User: I have an 82-residue minibinder and its target, a peptidoglycan binding-like domain-containing protein from Glutamicibacter.

Target: MADYPGKKDPNIDGSFSWQNKVNLQRYLQNVGYYSNARECDGDWGYWTTLAIQQFLRTKYRWGYPKTRMYAGALDGKFRNMTKKAMGDAAGYLIGITGKPSYMSRLCGAGSCTVAWPNKNVVKQWQQWLNYNHA

Starting design: MSPRLREEAERLRQRLLEAARNGPSRLERRKGAERAFLHFNRRAEAEGFSLSEQDEAVDEVHRQVARELAAEGISVPPALLQ

Modelled complex:
Amino acid sequence: MADYPGKKDPNIDGSFSWQNKVNLQRYLQNVGYYSNARECDGDWGYWTTLAIQQFLRTKYRWGYPKTRMYAGALDGKFRNMTKKAMGDAAGYLIGITGKPSYMSRLCGAGSCTVAWPNKNVVKQWQQWLNYNHA
Amino acid sequence: MSPRLREEAERLRQRLLEAARNGPSRLERRKGAERAFLHFNRRAEAEGFSLSEQDEAVDEVHRQVARELAAEGISVPPALLQ
């Protein structure tokens, strides 16, 4: 049964839509980072940011010196360290979709040169969400 | 590595292998891997393991899982490598 993502937003345009936000919340809820008691309503406030931080804190850049995608505080504040982690994740965590990477040549020795909300970072997250919809 | 961290790393290894071997779909294999990492990180925070020790343990688990799946002819899903 395909619990997440329940809906696909076909637009990979670098503008992170309300449907993209809901789909990310649903993914994080399905794997355990976003509480089942919370609505996936597209509100990127404290609780959604906290779930993103917890998710990215559990992830490593595979094949490079082991460092976490997010090693900052679990504070629910979507600031520069979280934005950088979203960029690095686009390059090293969110990979195989059967499509060329939007992060091509934007990442090097374990980190990427762009961060959220760079257009390529957002496109890579959008593509990854579409890949995980079923 | 402390005995408690070694125990948690072994549980992570087993859960990642289980997800890769038995997940009925790409999505289910990914969910299983994500839950395995979530469990490991929650235990690590509760036990107070240093991030350096955790990072070394995860690196070893990744090598073990990749080796075991390759020996079985199982394609390693990206979520198990990330």
């Amino acid at each position: 049964m395909a619990d997440y993502p329940g809906k696909k937003d076909p637009n990979i345009d670098g503008s992170f839509s309300w449907q993209n936000k809901v789909n990310l919340q649903r993914y994080l809820q399905n794997v355990g980072y976003y509480s089942n008691a919370r609505e996936c309503d597209g509100d990127w406030g404290y609780w959604t940011t906290l779930a993103i931080q917890q998710f990215l804190r559990t992830k490593y850049r595979w094949g490079y010196p082991k460092t976490r995608m997010y090693a900052g505080a679990l504070d629910g504040k979507f600031r520069n360290m979280t934005k950088k982690a979203m960029g690095d994740a686009a390059g090293y965590l969110i990979g195989i979709t059967g499509k060329p990477s939007y992060m091509s040549r934007l990442c090097g020795a374990g980190s990427c040169t762009v961060a959220w909300p760079n257009k390529n970072v957002v496109k890579q997250w959008q593509q990854w969400l579409n890949y995980n919809h079923a | 590595m402390s005995p408690r961290l070694r125990e948690e790393a072994e549980r992570l290894r087993q859960r990642l292998l289980e997800a890769a071997r038995n997940g009925p779909s790409r999505l289910e294999r990914r969910k299983g891997a994500e839950r395995a990492f979530l469990h490991f990180n929650r235990r690590a925070e509760a036990e107070g393991f240093s991030l350096s020790e955790q990072d070394e343990a995860v690196d070893e688990v990744h090598r073990q899982v990749a080796r075991e799946l390759a020996a079985e002819g199982i394609s390693v899903p990206p979520a198990l490598l990330q």

How does the design sit on the target?

Expert: Every structure and binding effect here is computed, and none is measured. The binder's second helix lies along the target, with Arg30 against target Tyr27, Glu34 forming a salt bridge with target Lys59, and Leu38 resting on target Gly32 and Tyr33. Its third helix meets a target loop bearing Tyr60, Lys66 and Arg68.

User: Tighter or looser predicted binding after V58A?

Expert: Looser. Val58, in the binder's third helix, rests against target Tyr60. With alanine there, the candidate has no reliable bound structure, so its contacts cannot be read. The shorter side chain probably leaves a gap beside the tyrosine ring. Valine stays.

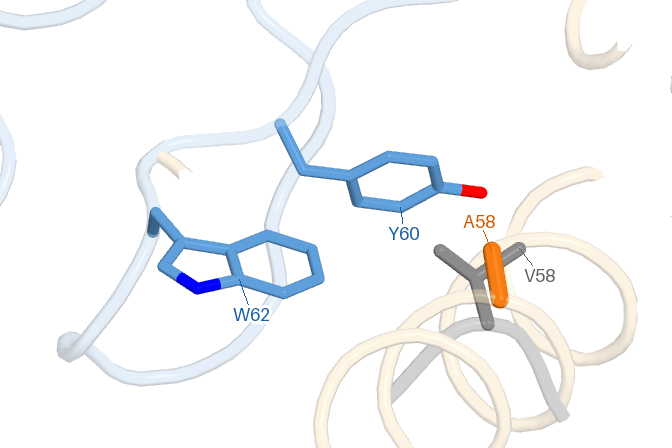
V58A, overlaid on the parent's pose, near target Tyr60 and Trp62, with the old side chain gray, the new one orange and target residues blue. Only one of the repeated predictions is pictured each time, with dashes for its possible hydrogen bonds; the text follows the consensus of the predictions, so the two can differ.

User: What would you expect from F37I?

Expert: Expect much stronger binding, probably. Phe37, in the binder's second helix, only grazes target Thr58, whereas isoleucine nestles against it. A compact, branched side chain seems to fit this threonine better than a flat ring. Binder Arg35 also gains contact with target Val31, and binder Gln82 with target Trp62. This candidate becomes the parent sequence.

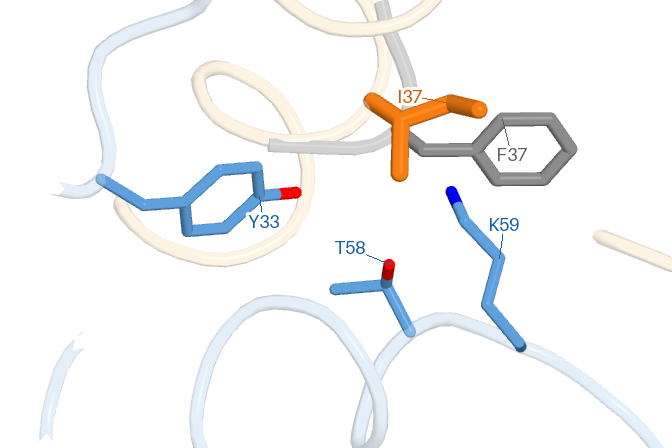
F37I with target Tyr33, Thr58 and Lys59.

User: Explain what D55E does to binding.

Expert: It is predicted to impair binding severely. Asp55, in the binder's third helix, lies against target Tyr60, hydrogen bonds to it and forms a salt bridge with target Arg68. Glutamate keeps the charge, yet yields no dependable pose. Its extra methylene may carry the carboxylate past the spot where it can serve both partners. The substitution is dropped.

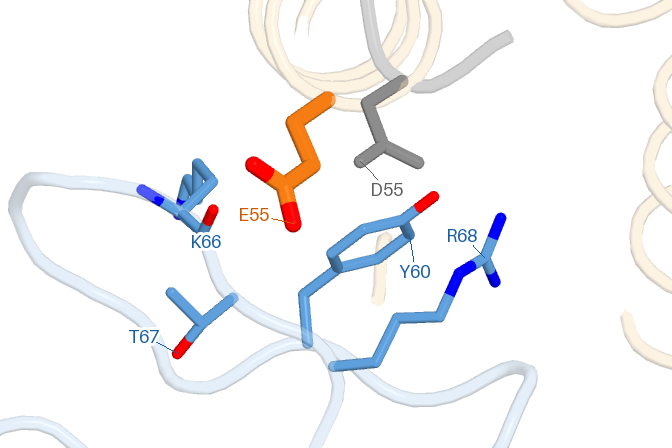
D55E with target Tyr60, Lys66, Thr67 and Arg68.

User: Tighter or looser in the prediction after D55W?

Expert: Far looser. Again, the binder cannot be placed on the target with any certainty. Tryptophan is bulky and uncharged, so it cannot replace the salt bridge to target Arg68 and may crowd the loop around Tyr60. The parent sequence keeps Asp55.

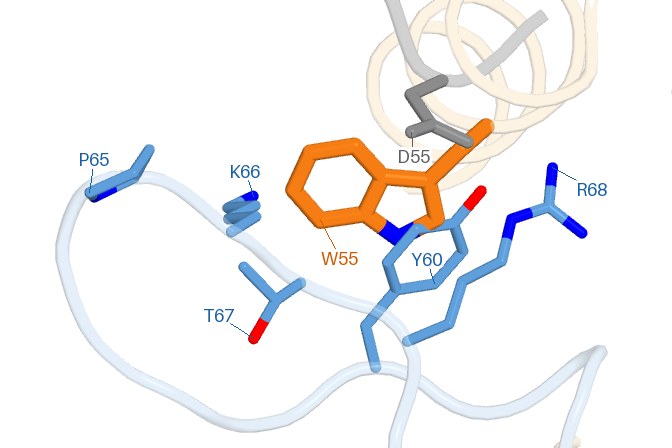
D55W, overlaid on the parent's pose, with target Tyr60, Pro65, Lys66, Thr67 and Arg68.

User: What should I expect if the binder carries N41R?

Expert: Expect much weaker binding, most likely. Asn41, in the binder's second helix, touches target Thr58 and hydrogen bonds to target Arg68. Arginine still touches Thr58, but brings a positive charge close to Arg68, which probably repels it. Other contacts rearrange, and binder Ile37 loses its hold on Thr58. Asparagine is retained.

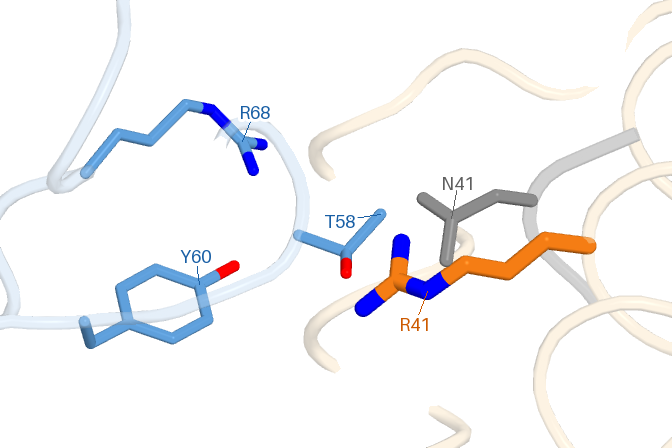
N41R with target Thr58, Tyr60 and Arg68.

User: What does R26K do to binding?

Expert: It leaves predicted binding about the same. Arg26, in the binder's second helix, leans on target Tyr131 and hydrogen bonds to it. Lysine keeps the nonpolar contact and the positive charge but loses the hydrogen bond, which suggests that bond contributes little. The parent sequence stays as it is.

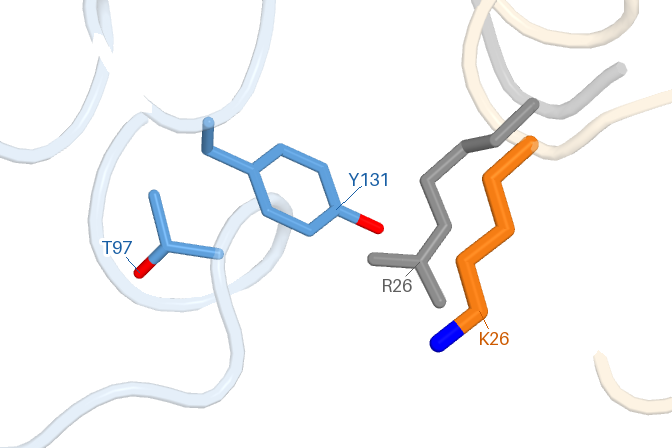
R26K with target Thr97 and Tyr131.

User: Is modelled binding tighter or looser after A79S?

Expert: Neither, really. Ala79, in the loop near the binder's C-terminus, just brushes target Ile96, and serine just brushes target Tyr92 and Leu93. A hydrogen bond appears between binder His62 and target Lys66 without a clear benefit. Both small side chains seem too lightly engaged to matter much, and alanine stays.

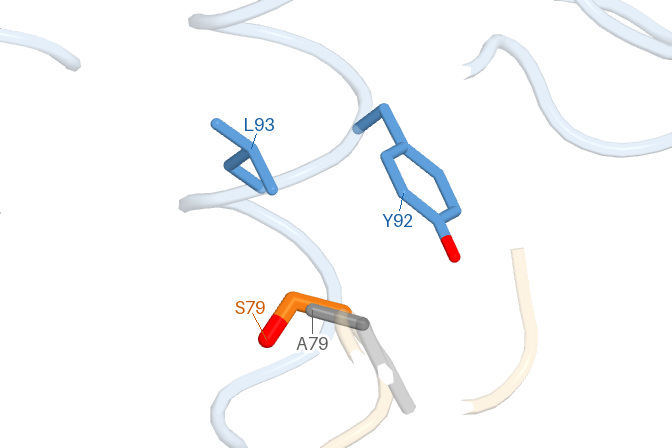
A79S with target Tyr92 and Leu93.

User: What would you expect of a candidate with E34N?

Expert: Expect far weaker binding. Glu34, in the binder's second helix, lies against target Val31 and pairs its charge with target Lys59. The shorter, neutral asparagine keeps only a hydrogen bond to Lys59. The binder also shifts, and its Leu27, Arg30 and Lys31 lose contact with target Asn132, Tyr27 and Val31, respectively. Glutamate's reach and charge probably hold this helix in position, and it remains in the parent sequence.

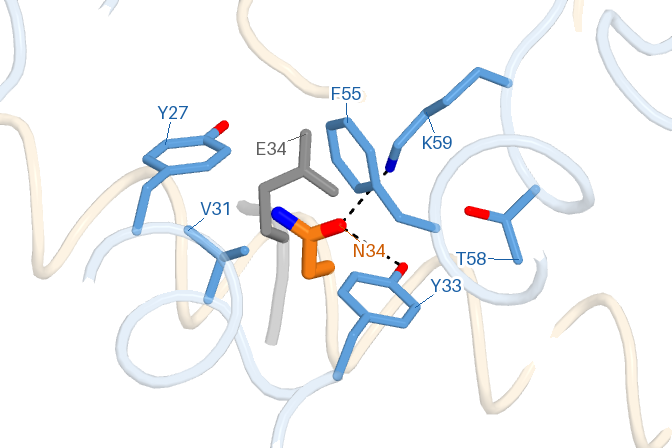
E34N with target Tyr27, Val31, Tyr33, Phe55, Thr58 and Lys59.

User: Explain the effect of D55N on binding.

Expert: It greatly impairs predicted binding. Asparagine is nearly the same shape as aspartate and preserves both the packing and the hydrogen bond with target Tyr60. It even adds contact with target Lys66, including a hydrogen bond to the backbone. What it loses is the salt bridge to target Arg68. Together with the glutamate result, this suggests the position needs both a negative charge and a short side chain. Asp55 stays.

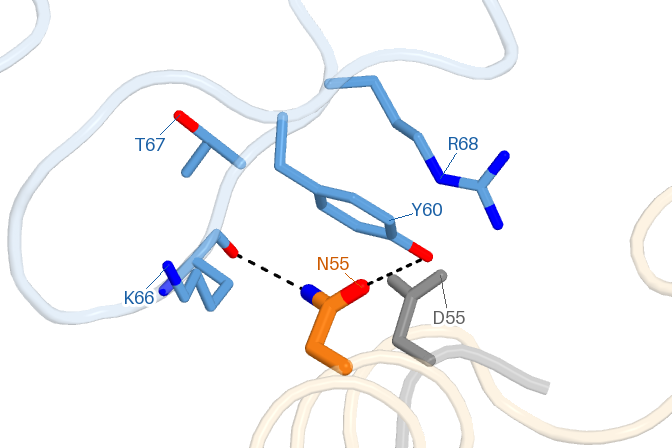
D55N with target Tyr60, Lys66, Thr67 and Arg68.

User: Tighter or looser predicted binding with R30F?

Expert: Looser. Arg30, in the binder's second helix, rests on target Tyr27 and hydrogen bonds to target Asn132. Phenylalanine gives up that bond, keeps Tyr27 and reaches target Leu93 and Trp128. Nearby, binder Arg26 loses contact with target Tyr131 while binder Leu27 gains it. The added nonpolar contact brings no net benefit, perhaps because the rigid ring is an awkward fit. The substitution is not kept.

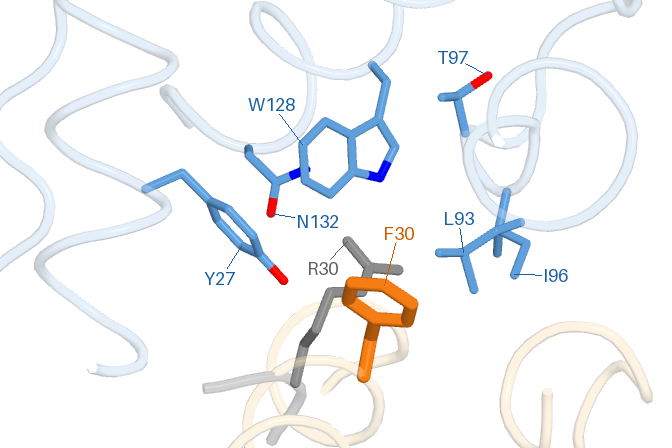
R30F with target Tyr27, Leu93, Ile96, Thr97, Trp128 and Asn132.

User: And what would you expect from R30H?

Expert: Expect stronger binding, probably. Histidine also gives up arginine's hydrogen bond to target Asn132, but forms one with target Tyr27 and settles among Tyr27, Tyr92, Ile96 and Trp128. Its smaller ring may fit this largely aromatic pocket more comfortably than phenylalanine does. This candidate, carrying F37I/R30H, becomes the parent sequence.

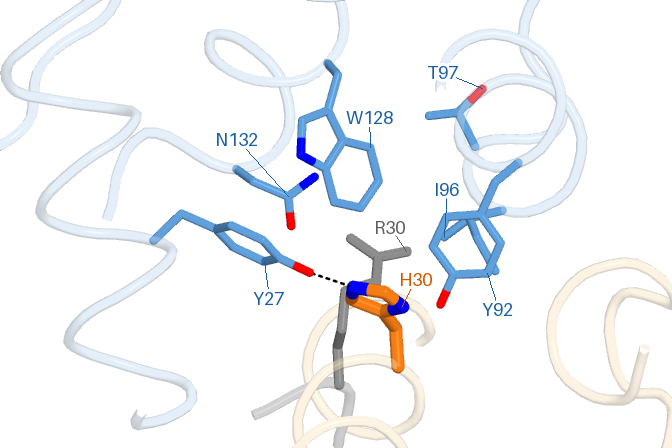
R30H with target Tyr27, Tyr92, Ile96, Thr97, Trp128 and Asn132.

User: Explain what I37H does to binding.

Expert: It sharply impairs binding in the prediction. The binder's isoleucine sits against target Thr58, whereas histidine loses that contact and only skims target Lys59. The salt bridge between binder Asp59 and target Lys66 also disappears, though a few contacts form elsewhere. Neither phenylalanine nor histidine settles onto Thr58, which points to a preference for a branched aliphatic shape. Ile37 is retained.

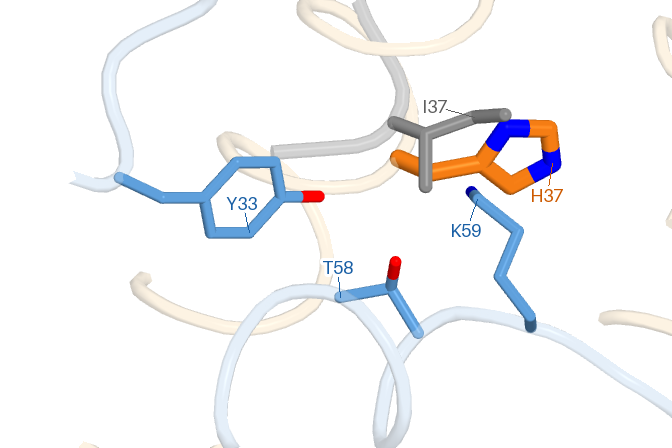
I37H with target Tyr33, Thr58 and Lys59.

User: Tighter or looser, as computed, after K31H?

Expert: Neither, really. Lys31, in the binder's second helix, touches target Asn30 and Val31 and hydrogen bonds to Asn30. Histidine keeps Val31 but exchanges Asn30 for contact with target Tyr27 and a hydrogen bond to target Asn132. It looks like an even trade, and the parent sequence keeps lysine.

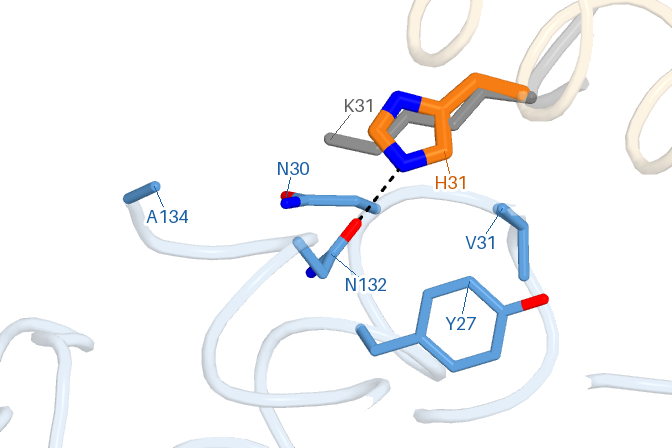
K31H with target Tyr27, Asn30, Val31, Asn132 and Ala134.

User: What would you expect if H30V were applied?

Expert: Expect roughly unchanged binding. Valine touches only target Ile96, giving up histidine's hydrogen bond to target Tyr27 and its contacts with the aromatic residues. Binder Lys31 now lies against Tyr27, which may partly compensate. Evidently the predictions do not require a ring or a hydrogen bond at this position. With no clear gain, His30 stays.

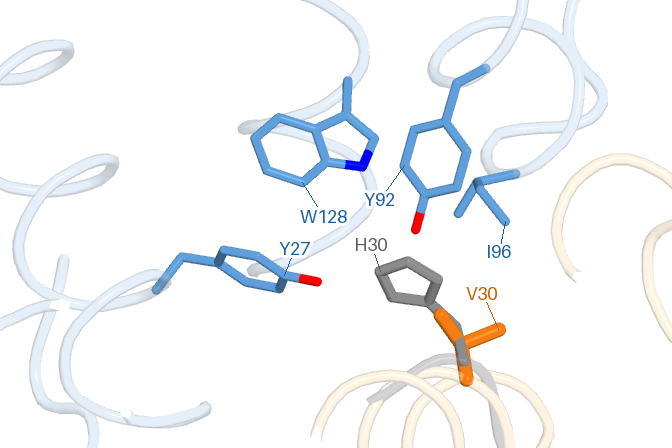
H30V with target Tyr27, Tyr92, Ile96 and Trp128.

User: What does D55I do to binding?

Expert: It is predicted to impair binding heavily. Isoleucine still lies against target Tyr60, but can neither hydrogen bond to it nor form the salt bridge with target Arg68. Binder Leu51 gains contact with Arg68, while binder Ala79 loses target Tyr92. Nonpolar contact seems a poor replacement for a well-placed carboxylate, so aspartate remains.

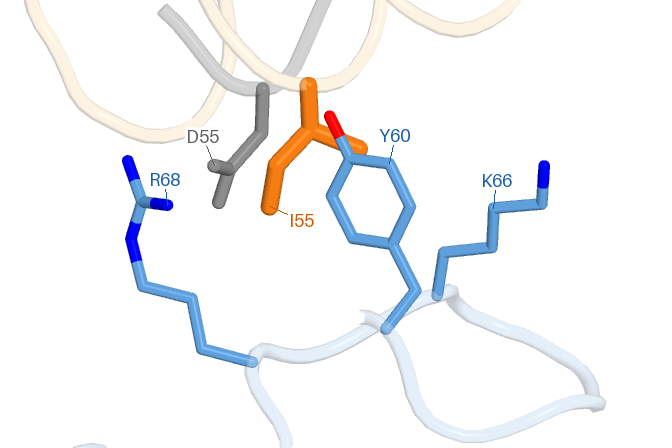
D55I with target Tyr60, Lys66 and Arg68.

User: Tighter or looser predicted binding after K31Q?

Expert: Neither, really. Glutamine scarcely reaches target Asn30, losing lysine's hydrogen bond there and its contact with target Val31, while binder Leu27 picks up target Ala134. As with histidine, the result suggests that lysine's charge and particular contacts are dispensable. The parent sequence is unchanged.

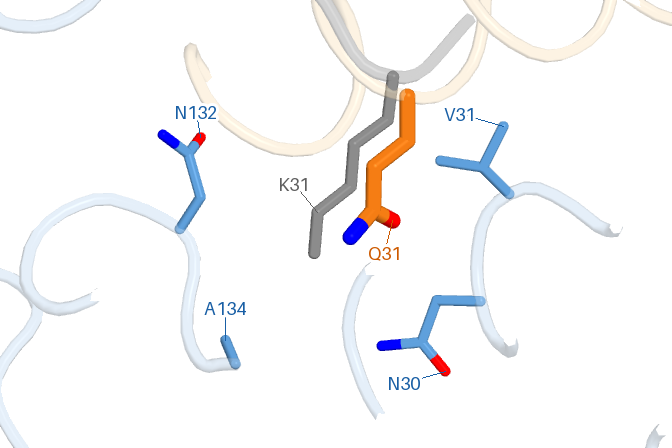
K31Q with target Asn30, Val31, Asn132 and Ala134.

User: What would you expect from H30W?

Expert: Expect weaker binding, likely. Tryptophan makes the same hydrogen bond to target Tyr27 as histidine and touches the same Tyr27, Tyr92, Ile96 and Trp128, so the contacts do not explain the loss. Size may be the issue, since arginine, phenylalanine and tryptophan all fare worse than histidine, while the small valine matches it. His30 is kept.

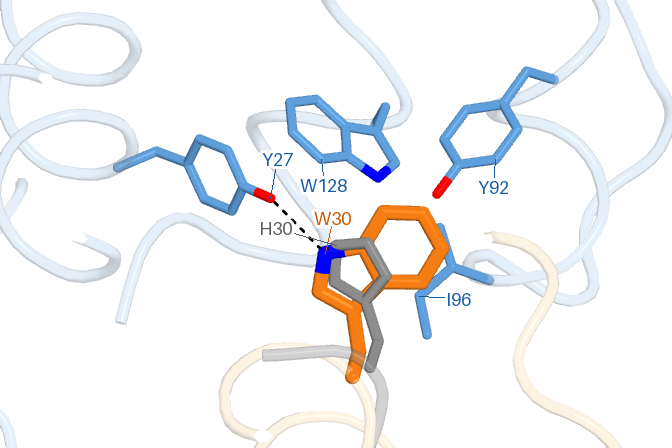
H30W with target Tyr27, Tyr92, Ile96 and Trp128.

User: Which design comes out best overall?

Expert: The one carrying F37I/R30H. It is predicted to bind far better than the starting design, and its modelled interface is a confident one.

Final design: MSPRLREEAERLRQRLLEAARNGPSRLERHKGAERAILHFNRRAEAEGFSLSEQDEAVDEVHRQVARELAAEGISVPPALLQ

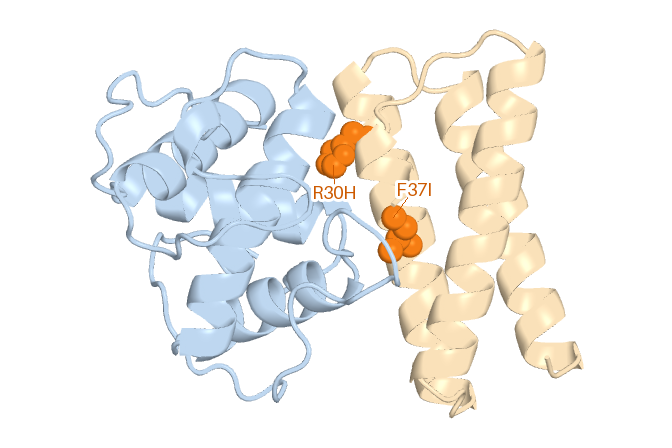
The whole final complex, with the target pale blue, the binder pale orange and the side chains that differ from the start as orange spheres.

User: So what does this target want from a binder?

Expert: The predictions favor two acidic anchors facing the target's positive charges. Binder Asp55 pairs with target Arg68 and hydrogen bonds to target Tyr60, and the longer, neutral and hydrophobic replacements tried there all fare far worse. Binder Glu34 pairs with target Lys59 while lying against Val31, a role that the shorter, neutral asparagine does not fill.

They also favor closely fitting side chains of modest size: branched, nonpolar Ile37 on target Thr58, Val58 on target Tyr60, and a compact histidine or valine at binder position 30, by the pocket of target Tyr27, Tyr92, Ile96 and Trp128. Binder positions 26, 31 and 79 tolerate the substitutions tried and appear to carry less of the interface.

The choices to avoid, as predicted, are a positive charge at binder position 41 beside target Arg68, aromatic rings at 37, bulky side chains at 30, shrinking Val58 to alanine, and removing either acidic anchor.